The surface that the binder covers on its target, a CMP/dCMP-type deaminase domain-containing protein from Bacillota (the chain shown may be one domain of it), is a nonpolar strip with a polar rim. Neighboring strands supply the strip, a methionine-bearing loop borders one side, and a helix with aromatic and aliphatic side chains borders another. The binder is a minibinder of 66 residues, folded as three helices.

Target sequence: MTELIQKQWKEHSICAAIVNEKMEIISTGKTTIAQTNDPTAHAEVNAIRSACKLLKTATLPTGYWLYSTFEPCPLCSSAIIWSGIDGVVYANDPRFRGSLPNWSFIKCKTILEQGYDIHPVALIEHFMLDDIKNYFTRHEI

Starting binder sequence: SYEELEKLAIKLMEEFKSKGGKEKAKKAARALIKRASESKEDDENELIILVVIIIFGQFEIREKKQ

In silico complex, binder last:
């Protein structure tokens, strides 16, 4: 893992949020790897840590979902399983990635499926975020 | 700012829960997308898009009943 990769993360803010069963945003997170000198300080991990700290628990209650602007990498996918999150929604729109590599060198779906016995996690993948934006932008306003 | 957008996201989620909230959420998503297309603030746009993803995901969860 090189300084080049860390510099690219500084240039692109990935955002994540955790939402409870009542549709309340419990926490948000963004990547802070360079600011904290912590290679695990990914947006998803930060959101999980913040939610667990707020609720004073290591395992989130039933019905908590994680939302991310980018496919969770293998680190974050594993953290999702251990946190007790019941589901994940992510976008993988090329315009949000820009020129960044796909850091999910193992698909989030695969990791969640293989972690089923630890904690089942539902997954909603929307690589077509551009279609969602077009639907809401061009013809409905 | 980031804080203003976070508060807006919380407010929109509360409106989504109300009577007629599905149509209100669609209208809010369209307005947020338009605001993002007019803004030059990259960090602001990422948070706006996160709010849109949350709204869309809540529609999917409610329709599919997992």
């Amino acid at each position: 893992m090189t300084e080049l990769i860390q510099k690219q993360w500084k240039e692109h803010s990935i955002c994540a949020a955790i939402v409870n069963e009542k549709m309340e945003i419990i926490s948000t997170g963004k990547t802070t790897i360079a600011q904290t000198n912590d290679p695990t300080a990914h947006a998803e991990v930060n959101a999980i840590r913040s939610a667990c700290k707020l609720l004073k628990t290591a395992t989130l209650p039933t019905g908590y979902w994680l939302y991310s602007t980018f496919e969770p990498c293998p680190l974050c996918s594993s953290a999702i399983i251990w946190s007790g999150i019941d589901g994940v929604v992510y976008a993988n729109d090329p315009r949000f990635r820009g020129s960044l590599p796909n850091w999910s060198f193992i698909k989030c779906k695969t990791i969640l499926e293989q972690g089923y016995d630890i904690h089942p996690v539902a997954l909603i993948e929307h690589f077509m975020l551009d279609d969602i934006k077009n639907y809401f932008t061009r013809h409905e306003i | 700012s980031y804080e203003e957008l976070e508060k807006l996201a919380i407010k929109l989620m509360e409106e989504f829960k109300s009577k007629g909230g599905k149509e209100k959420a669609k209208k809010a998503a369209r307005a947020l997308i338009k605001r993002a297309s007019e803004s030059k603030e990259d960090d602001e746009n990422e948070l706006i898009i996160l709010v849109v993803i949350i709204i869309f995901g809540q529609f999917e969860i409610r329709e599919k009943k997992q």

In the starting model, helix 3 of the binder does most of the work. Its Leu50 lies on the target's Cys15, Ala16, Ala17, Tyr67, Ser68 and Thr69, and its Ile54 on Val19, Ile25 and Tyr67. Helix 1 reaches the target's Thr28 through Glu6 and Met23 through Met13, while helix 2 rests on Phe136. Everything here, structures and rankings alike, is a structure prediction model's opinion of the interface; none of it is a laboratory measurement. Each mutant is compared with the template, the best design so far.

The first mutant carries Leu50Ile + Gln58Arg + Ile61Val, all in helix 3. It ranks plainly lower, so the template stays. In the template, Leu50 covers the strand strip, Gln58 packs on Met23 and hydrogen-bonds to Tyr67, and Ile61 packs on Trp65. The model no longer places the mutant with confidence, so its new contacts cannot be read. Arginine's charge beside Met23 may contribute, but the three changes are not separated.

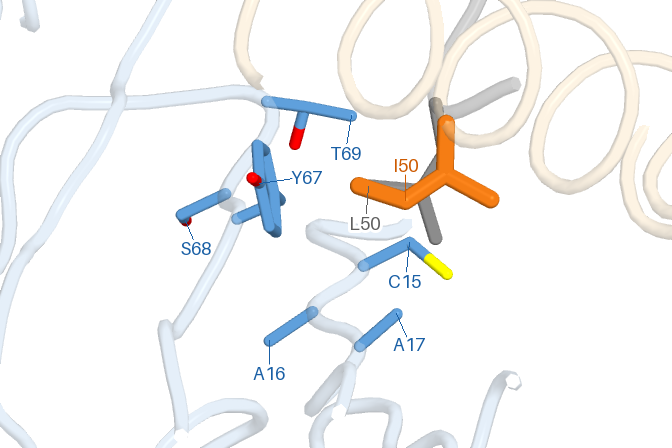
Close-up of Leu50Ile near the target's Cys15, Ala16, Ala17, Tyr67, Ser68 and Thr69, with the old side chain gray, the new one orange and the target's residues blue. Here and below, any dashes link polar atoms that lie close in one sampled model; the text follows the consensus of the predictions, so the two can differ.

The next mutant combines Asp42Pro + Asp43Glu, at the start of helix 3, with Glu60Tyr near its end. Together they are predicted to be advantageous, by a plain margin, and all three enter the template. Residue 42 has little contact before or after. Glu43 now packs on the target's Ser13, which Asp43 only grazes, and Tyr60 packs on Ile124, where Glu60 had only a slight touch. An aromatic ring probably suits nonpolar Ile124 better than a charge does, though the trial cannot assign the gain to one change.

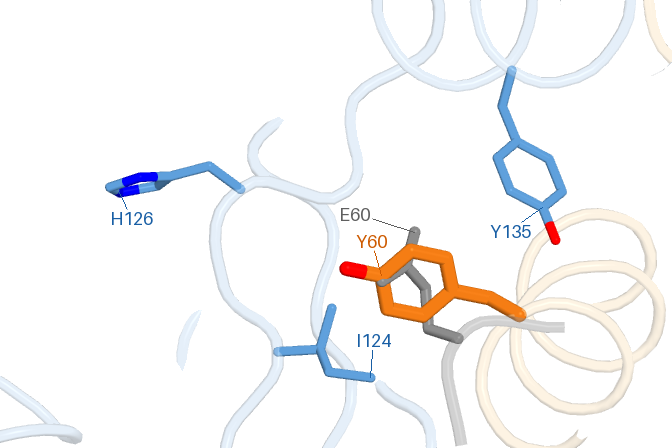
Close-up of Glu60Tyr with the target's Ile124, His126 and Tyr135.

Lys17Arg is a single change in helix 1, beside the target's methionine loop. It is predicted to be harmless, with no clear change in rank, and the template keeps Lys17. The lysine side chain hydrogen-bonds to the backbone of Lys22 and packs on Met23. Arginine loses that bond but packs on Met23 and Glu24. Its positive charge near Glu24 may offset the loss.

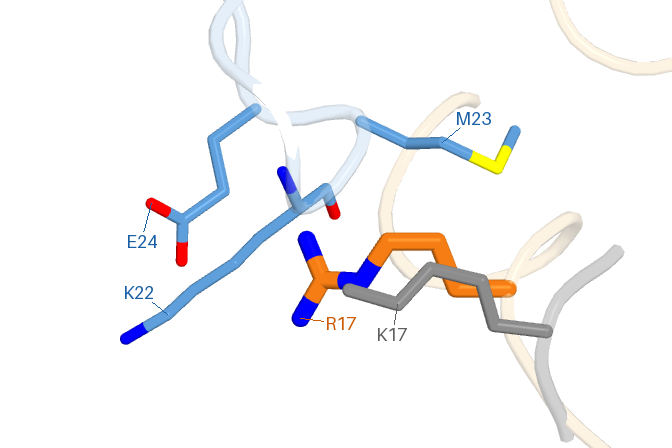
Close-up of Lys17Arg with the target's Lys22, Met23 and Glu24.

Val52Glu + Gln58Asp + Phe59Val alters three positions in helix 3. Predicted affinity falls sharply, and the template is unchanged. Before the changes, Val52 grazes Ile132, Phe59 has no steady contact, and Gln58 packs on Val19, Met23 and Tyr67 while hydrogen-bonding to Tyr67. Afterwards the binder has no reliable placement. Two new negative charges in a largely nonpolar area are a likely cause, but their shares cannot be told apart.

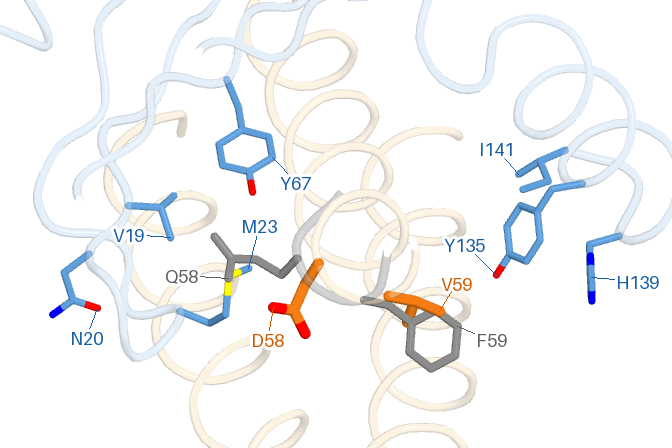
Close-up of Gln58Asp and Phe59Val with the target's Val19, Asn20, Met23, Tyr67, Tyr135, His139 and Ile141.

Lys26Ala + Glu46Thr + Arg62Glu spreads its changes over helices 2 and 3. The set is predicted to be tolerated, ranking about level with the template, and is not carried forward. Ala26 gains packing on Ile141, Thr46 keeps Thr69 but gives up Ser13, and Glu62 loses the packing that Arg62 has on Met23. Elsewhere, binder Ile49 gains Phe96 while Ile53 loses Ala91 and Phe127. The gains and losses may simply balance.

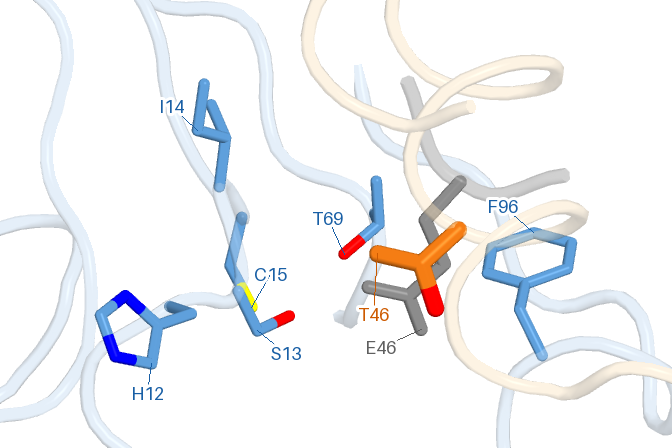
Close-up of Glu46Thr with the target's His12, Ser13, Ile14, Cys15, Thr69 and Phe96.

Pro42Val revisits the start of helix 3. It leaves the predicted rank essentially where it was, and Pro42 stays in the template. Proline grazes the target's Glu11; valine grazes Tyr135 and His139 in a slightly shifted pose. Binder Tyr2 loses its hydrogen bond to Thr28, while the backbone of Ser37 gains one to Arg138. With such light contact at residue 42 itself, a small effect is unsurprising.

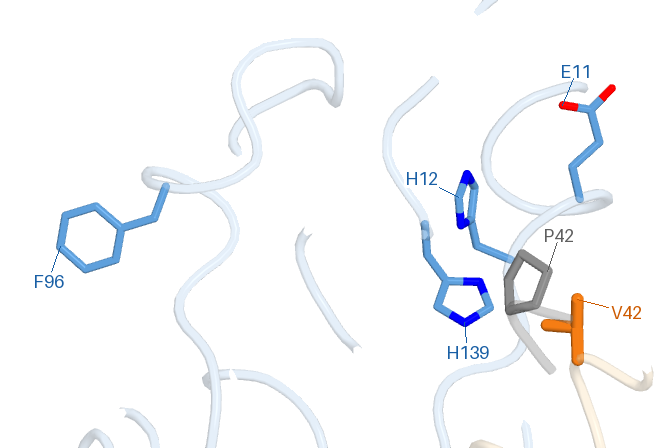
Close-up of Pro42Val with the target's Glu11, His12, Phe96 and His139.

Lys17Arg + Ala28Glu + Asn45Gly touches all three helices. This mutant ranks far higher, and all three changes join the template. Arg17 packs on Met23, Glu28 makes no steady contact, and Gly45 only grazes Tyr135. Elsewhere, Ala36 gains Tyr135, Glu43 exchanges Ser13 for Lys30, and Glu46 gains Cys15. Since Lys17Arg alone brings no clear change, the gain seems to need Ala28Glu, Asn45Gly or the combination. The direct contacts do not show which.

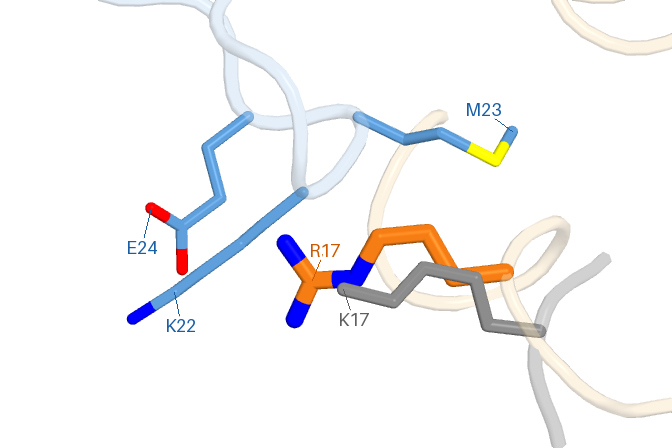
Close-up of Lys17Arg, from the triple mutant, with the target's Lys22, Met23 and Glu24.

Ile61Tyr is a lone change near the end of helix 3. It is predicted to be severely damaging, and the template keeps isoleucine. Ile61 packs on both Trp65 and Ile124; tyrosine keeps only Trp65. Nearby, binder residues Ile53 and Gln58 lose their packing on Tyr67. The larger ring probably disturbs its neighbors.

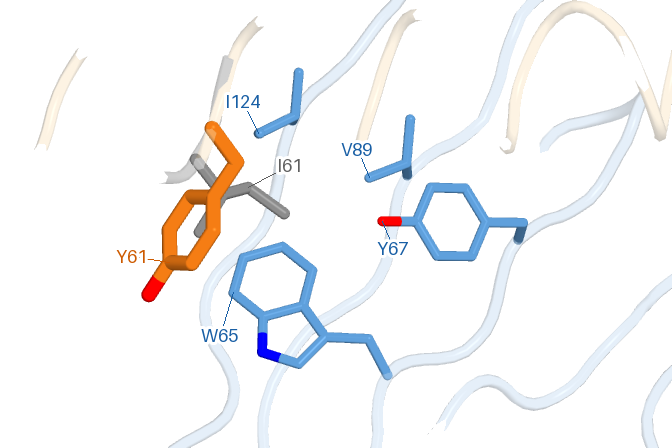
Close-up of Ile61Tyr with the target's Trp65, Tyr67, Val89 and Ile124.

Glu6Ser + Phe16Glu + Leu47Phe places two changes in helix 1 and one in helix 3. The mutant ranks far lower, and none of them is kept. Glu6 hydrogen-bonds to and packs on Thr28, whereas Ser6 has no steady contact. Phe16 only grazes Met23, and Glu16 loses even that. Phe47 grazes Cys15 and Thr28, little more than Leu47 does. Serine may be too short to replace glutamate, but the set leaves the cause open.

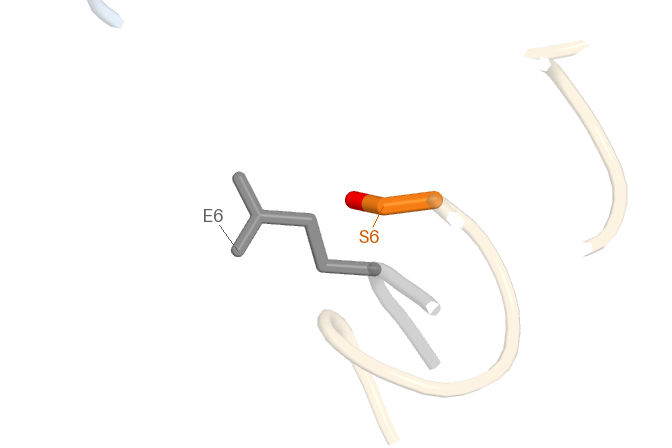
Close-up of Glu6Ser, with the old binder laid onto the new pose and no target residue close enough to be drawn.

Glu6Met + Phe16Leu + Arg17Pro rewrites the same face of helix 1. The combination is predicted to be very harmful, so the template stands. Glu6 loses its hydrogen bond and packing at Thr28, Phe16 its light touch on Met23, and Arg17 its packing there; none of the replacements makes steady contact. The pose shifts too, and Glu46 loses Cys15 and its hydrogen bond to Thr69. Nonpolar methionine cannot replace glutamate's hydrogen bond, which may be part of the cost.

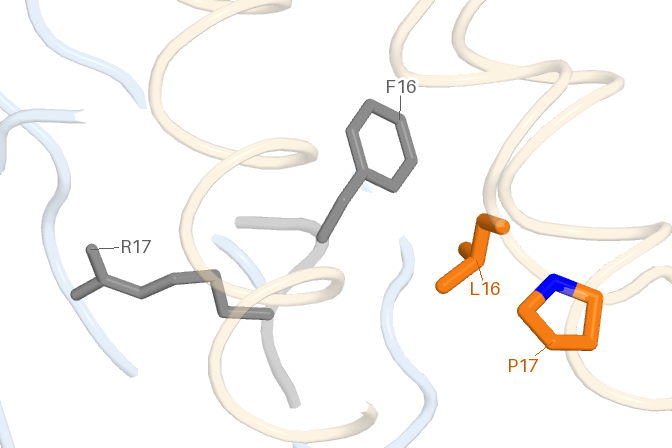
Close-up of Arg17Pro and Phe16Leu, with the old binder laid onto the new pose and no target residue close enough to be drawn.

Phe16Lys tests residue 16 by itself. Predicted affinity falls plainly, and phenylalanine remains. Curiously, Lys16 packs on Met23 more fully than Phe16, which only grazes it. The loss appears elsewhere: Glu46 no longer packs on Cys15 or Thr69. Why a change in helix 1 should affect helix 3 is not clear from the contacts.

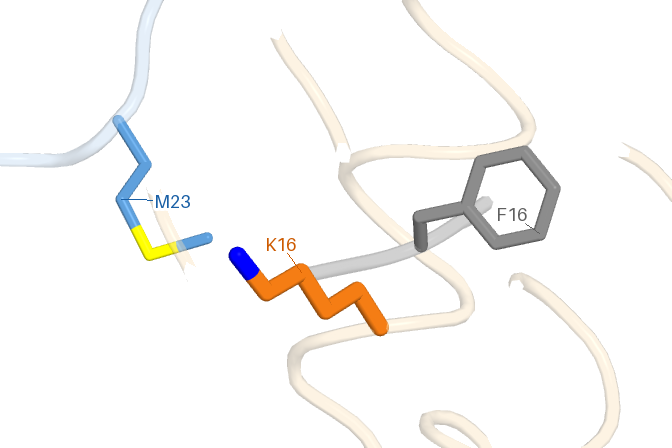
Close-up of Phe16Lys with the target's Met23.

Glu46Gln + Phe56Ala + Gln58Asn trims three side chains or charges in helix 3. The trio is predicted to be damaging, by a plain margin, and is set aside. Gln46 loses Cys15 and the side-chain hydrogen bond to Tyr135 but retains others. Ala56 still packs on Phe127 and Met128. Asn58 keeps Met23 and a hydrogen bond to Tyr67, but loses Val19, the packing on Tyr67 and a backbone hydrogen bond. Asparagine's shorter side chain may reach less of the surface, though no change is isolated.

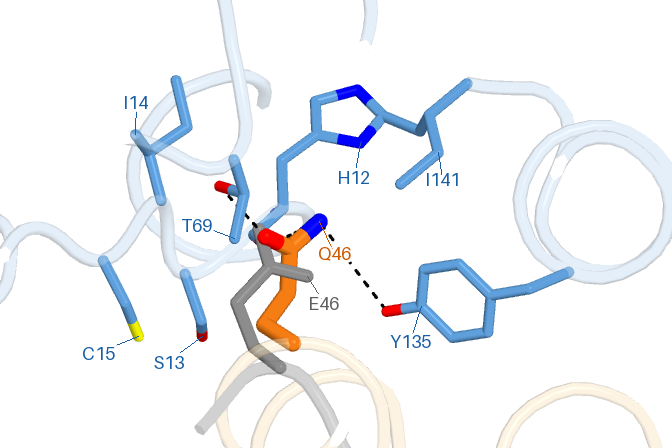
Close-up of Glu46Gln with the target's His12, Ser13, Ile14, Cys15, Thr69, Tyr135 and Ile141.

Tyr2Glu + Gly45Asp + Ile53Pro joins one change in helix 1 to two in helix 3. It ranks far lower, and the template does not move. Tyr2 hydrogen-bonds to Thr28 and packs on Lys30, Gly45 grazes Tyr135, and Ile53 packs on Tyr67, Phe127 and Ile132. The mutant's pose is too uncertain to compare. Proline fits poorly inside a helix, so Ile53Pro is a reasonable suspect, but only that.

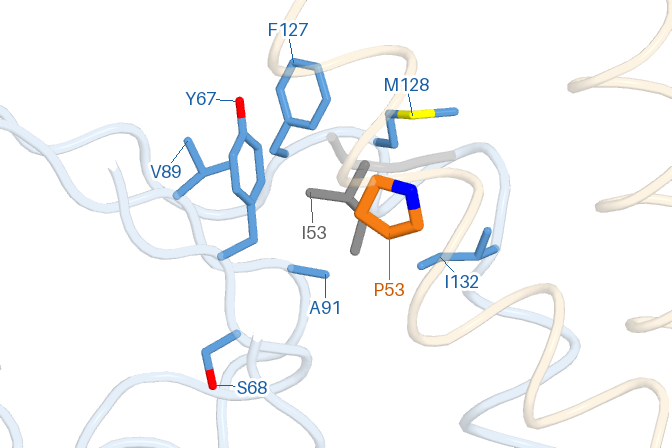
Close-up of Ile53Pro with the target's Tyr67, Ser68, Val89, Ala91, Phe127, Met128 and Ile132.

Ala36Val + Ile53Met + Phe56Met exchanges nonpolar residues for other nonpolar residues. Even so, predicted affinity falls plainly, and the template is retained. Val36 still packs on Tyr135, and Met56 on Phe127 and Met128. Met53, however, leaves Tyr67, Phe127 and Ile132 for Ser68, Val89, Tyr90 and Ala91, while Glu43 loses Lys30. The different size and shape of methionine at residue 53 may matter, but the changes came together.

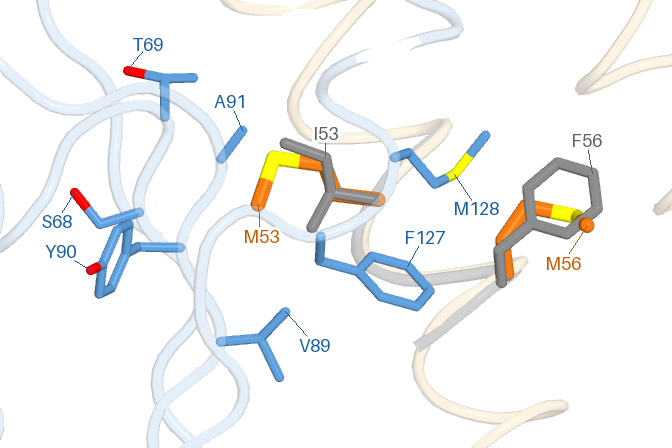
Close-up of Ile53Met and Phe56Met with the target's Ser68, Thr69, Val89, Tyr90, Ala91, Phe127 and Met128.

Val52Lys is another single change in helix 3. It is predicted to be highly damaging, and valine stays. Val52 packs on Met128; Lys52 merely grazes Ile132. Ile33, Ala36 and Glu46 each lose a contact as well, despite small gains in helix 1. A charge is probably a poor match for this nonpolar patch.

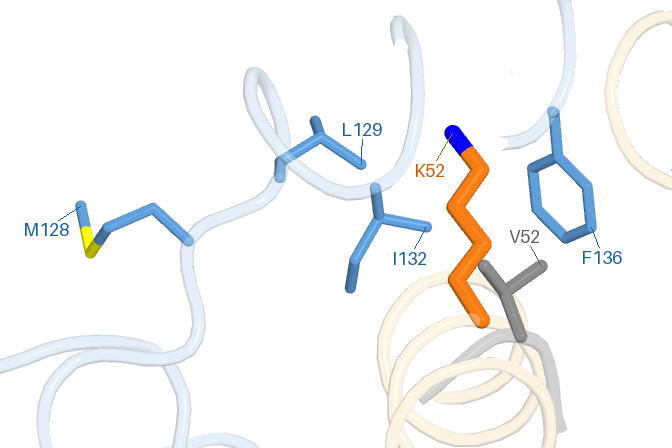
Close-up of Val52Lys with the target's Met128, Leu129, Ile132 and Phe136.

Phe16Ala returns to residue 16 in helix 1. It is predicted to be helpful, by a plain margin, and becomes part of the template. Ala16 grazes Met23 just as Phe16 does, and the backbone of Ser37 gains a hydrogen bond to Arg138. A large ring may simply be unnecessary here, though the contacts explain little of the gain.

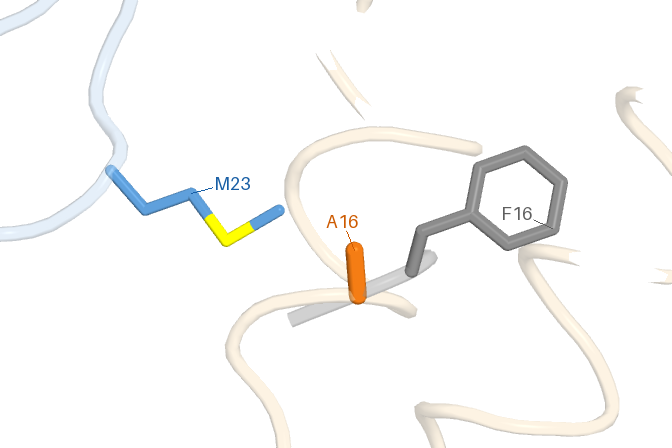
Close-up of Phe16Ala with the target's Met23.

That mutant is the overall best, and it ranks far above the starting design. It carries Phe16Ala + Lys17Arg + Ala28Glu + Asp42Pro + Asp43Glu + Asn45Gly + Glu60Tyr.

Final binder sequence: SYEELEKLAIKLMEEARSKGGKEKAKKEARALIKRASESKEPEEGELIILVVIIIFGQFYIREKKQ

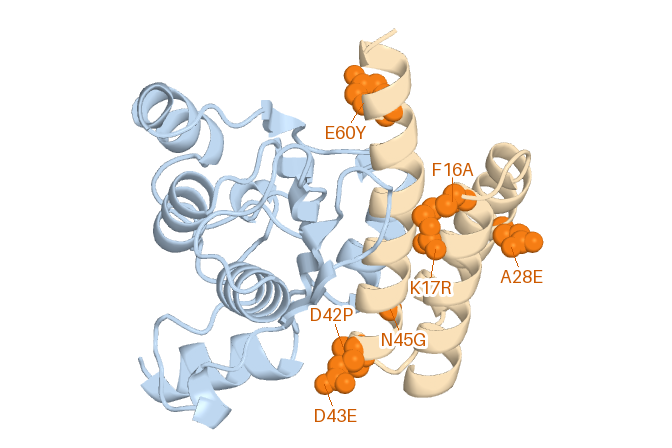
The whole final complex, with the target pale blue, the binder pale orange and the side chains that differ from the start shown as orange spheres.

What does this target want from a binder? The predictions favor a nonpolar helix 3 at the center. Leu50, Ile53 and Ile54 cover the strand strip, with Val52 and Phe56 on Met128. Residue 52 should stay uncharged: lysine alone is strongly unfavorable, and glutamate appears in a failing set. Isoleucine suits residue 61, where tyrosine alone ranks far lower. Tyrosine at residue 60 looks useful beside Ile124 and Phe127, but it arrived with other changes.

Polar side chains belong at the rim. Gln58 serves Tyr67 and Met23, and its arginine, aspartate and asparagine replacements all occur in lower-ranking sets. In the final model, Glu43 pairs with Lys30 and Arg30 with Asp131, each a match of opposite charges. Glu46 contacts Ser13 and Tyr135, yet its replacement by threonine is tolerated within a set, so it is not strictly required.

In helix 1, small alanine is favored at residue 16 and lysine is not. Arginine at residue 17 is at least harmless. Above all, the predictions advise against putting charge into the nonpolar center, and against judging a change by its own contacts alone.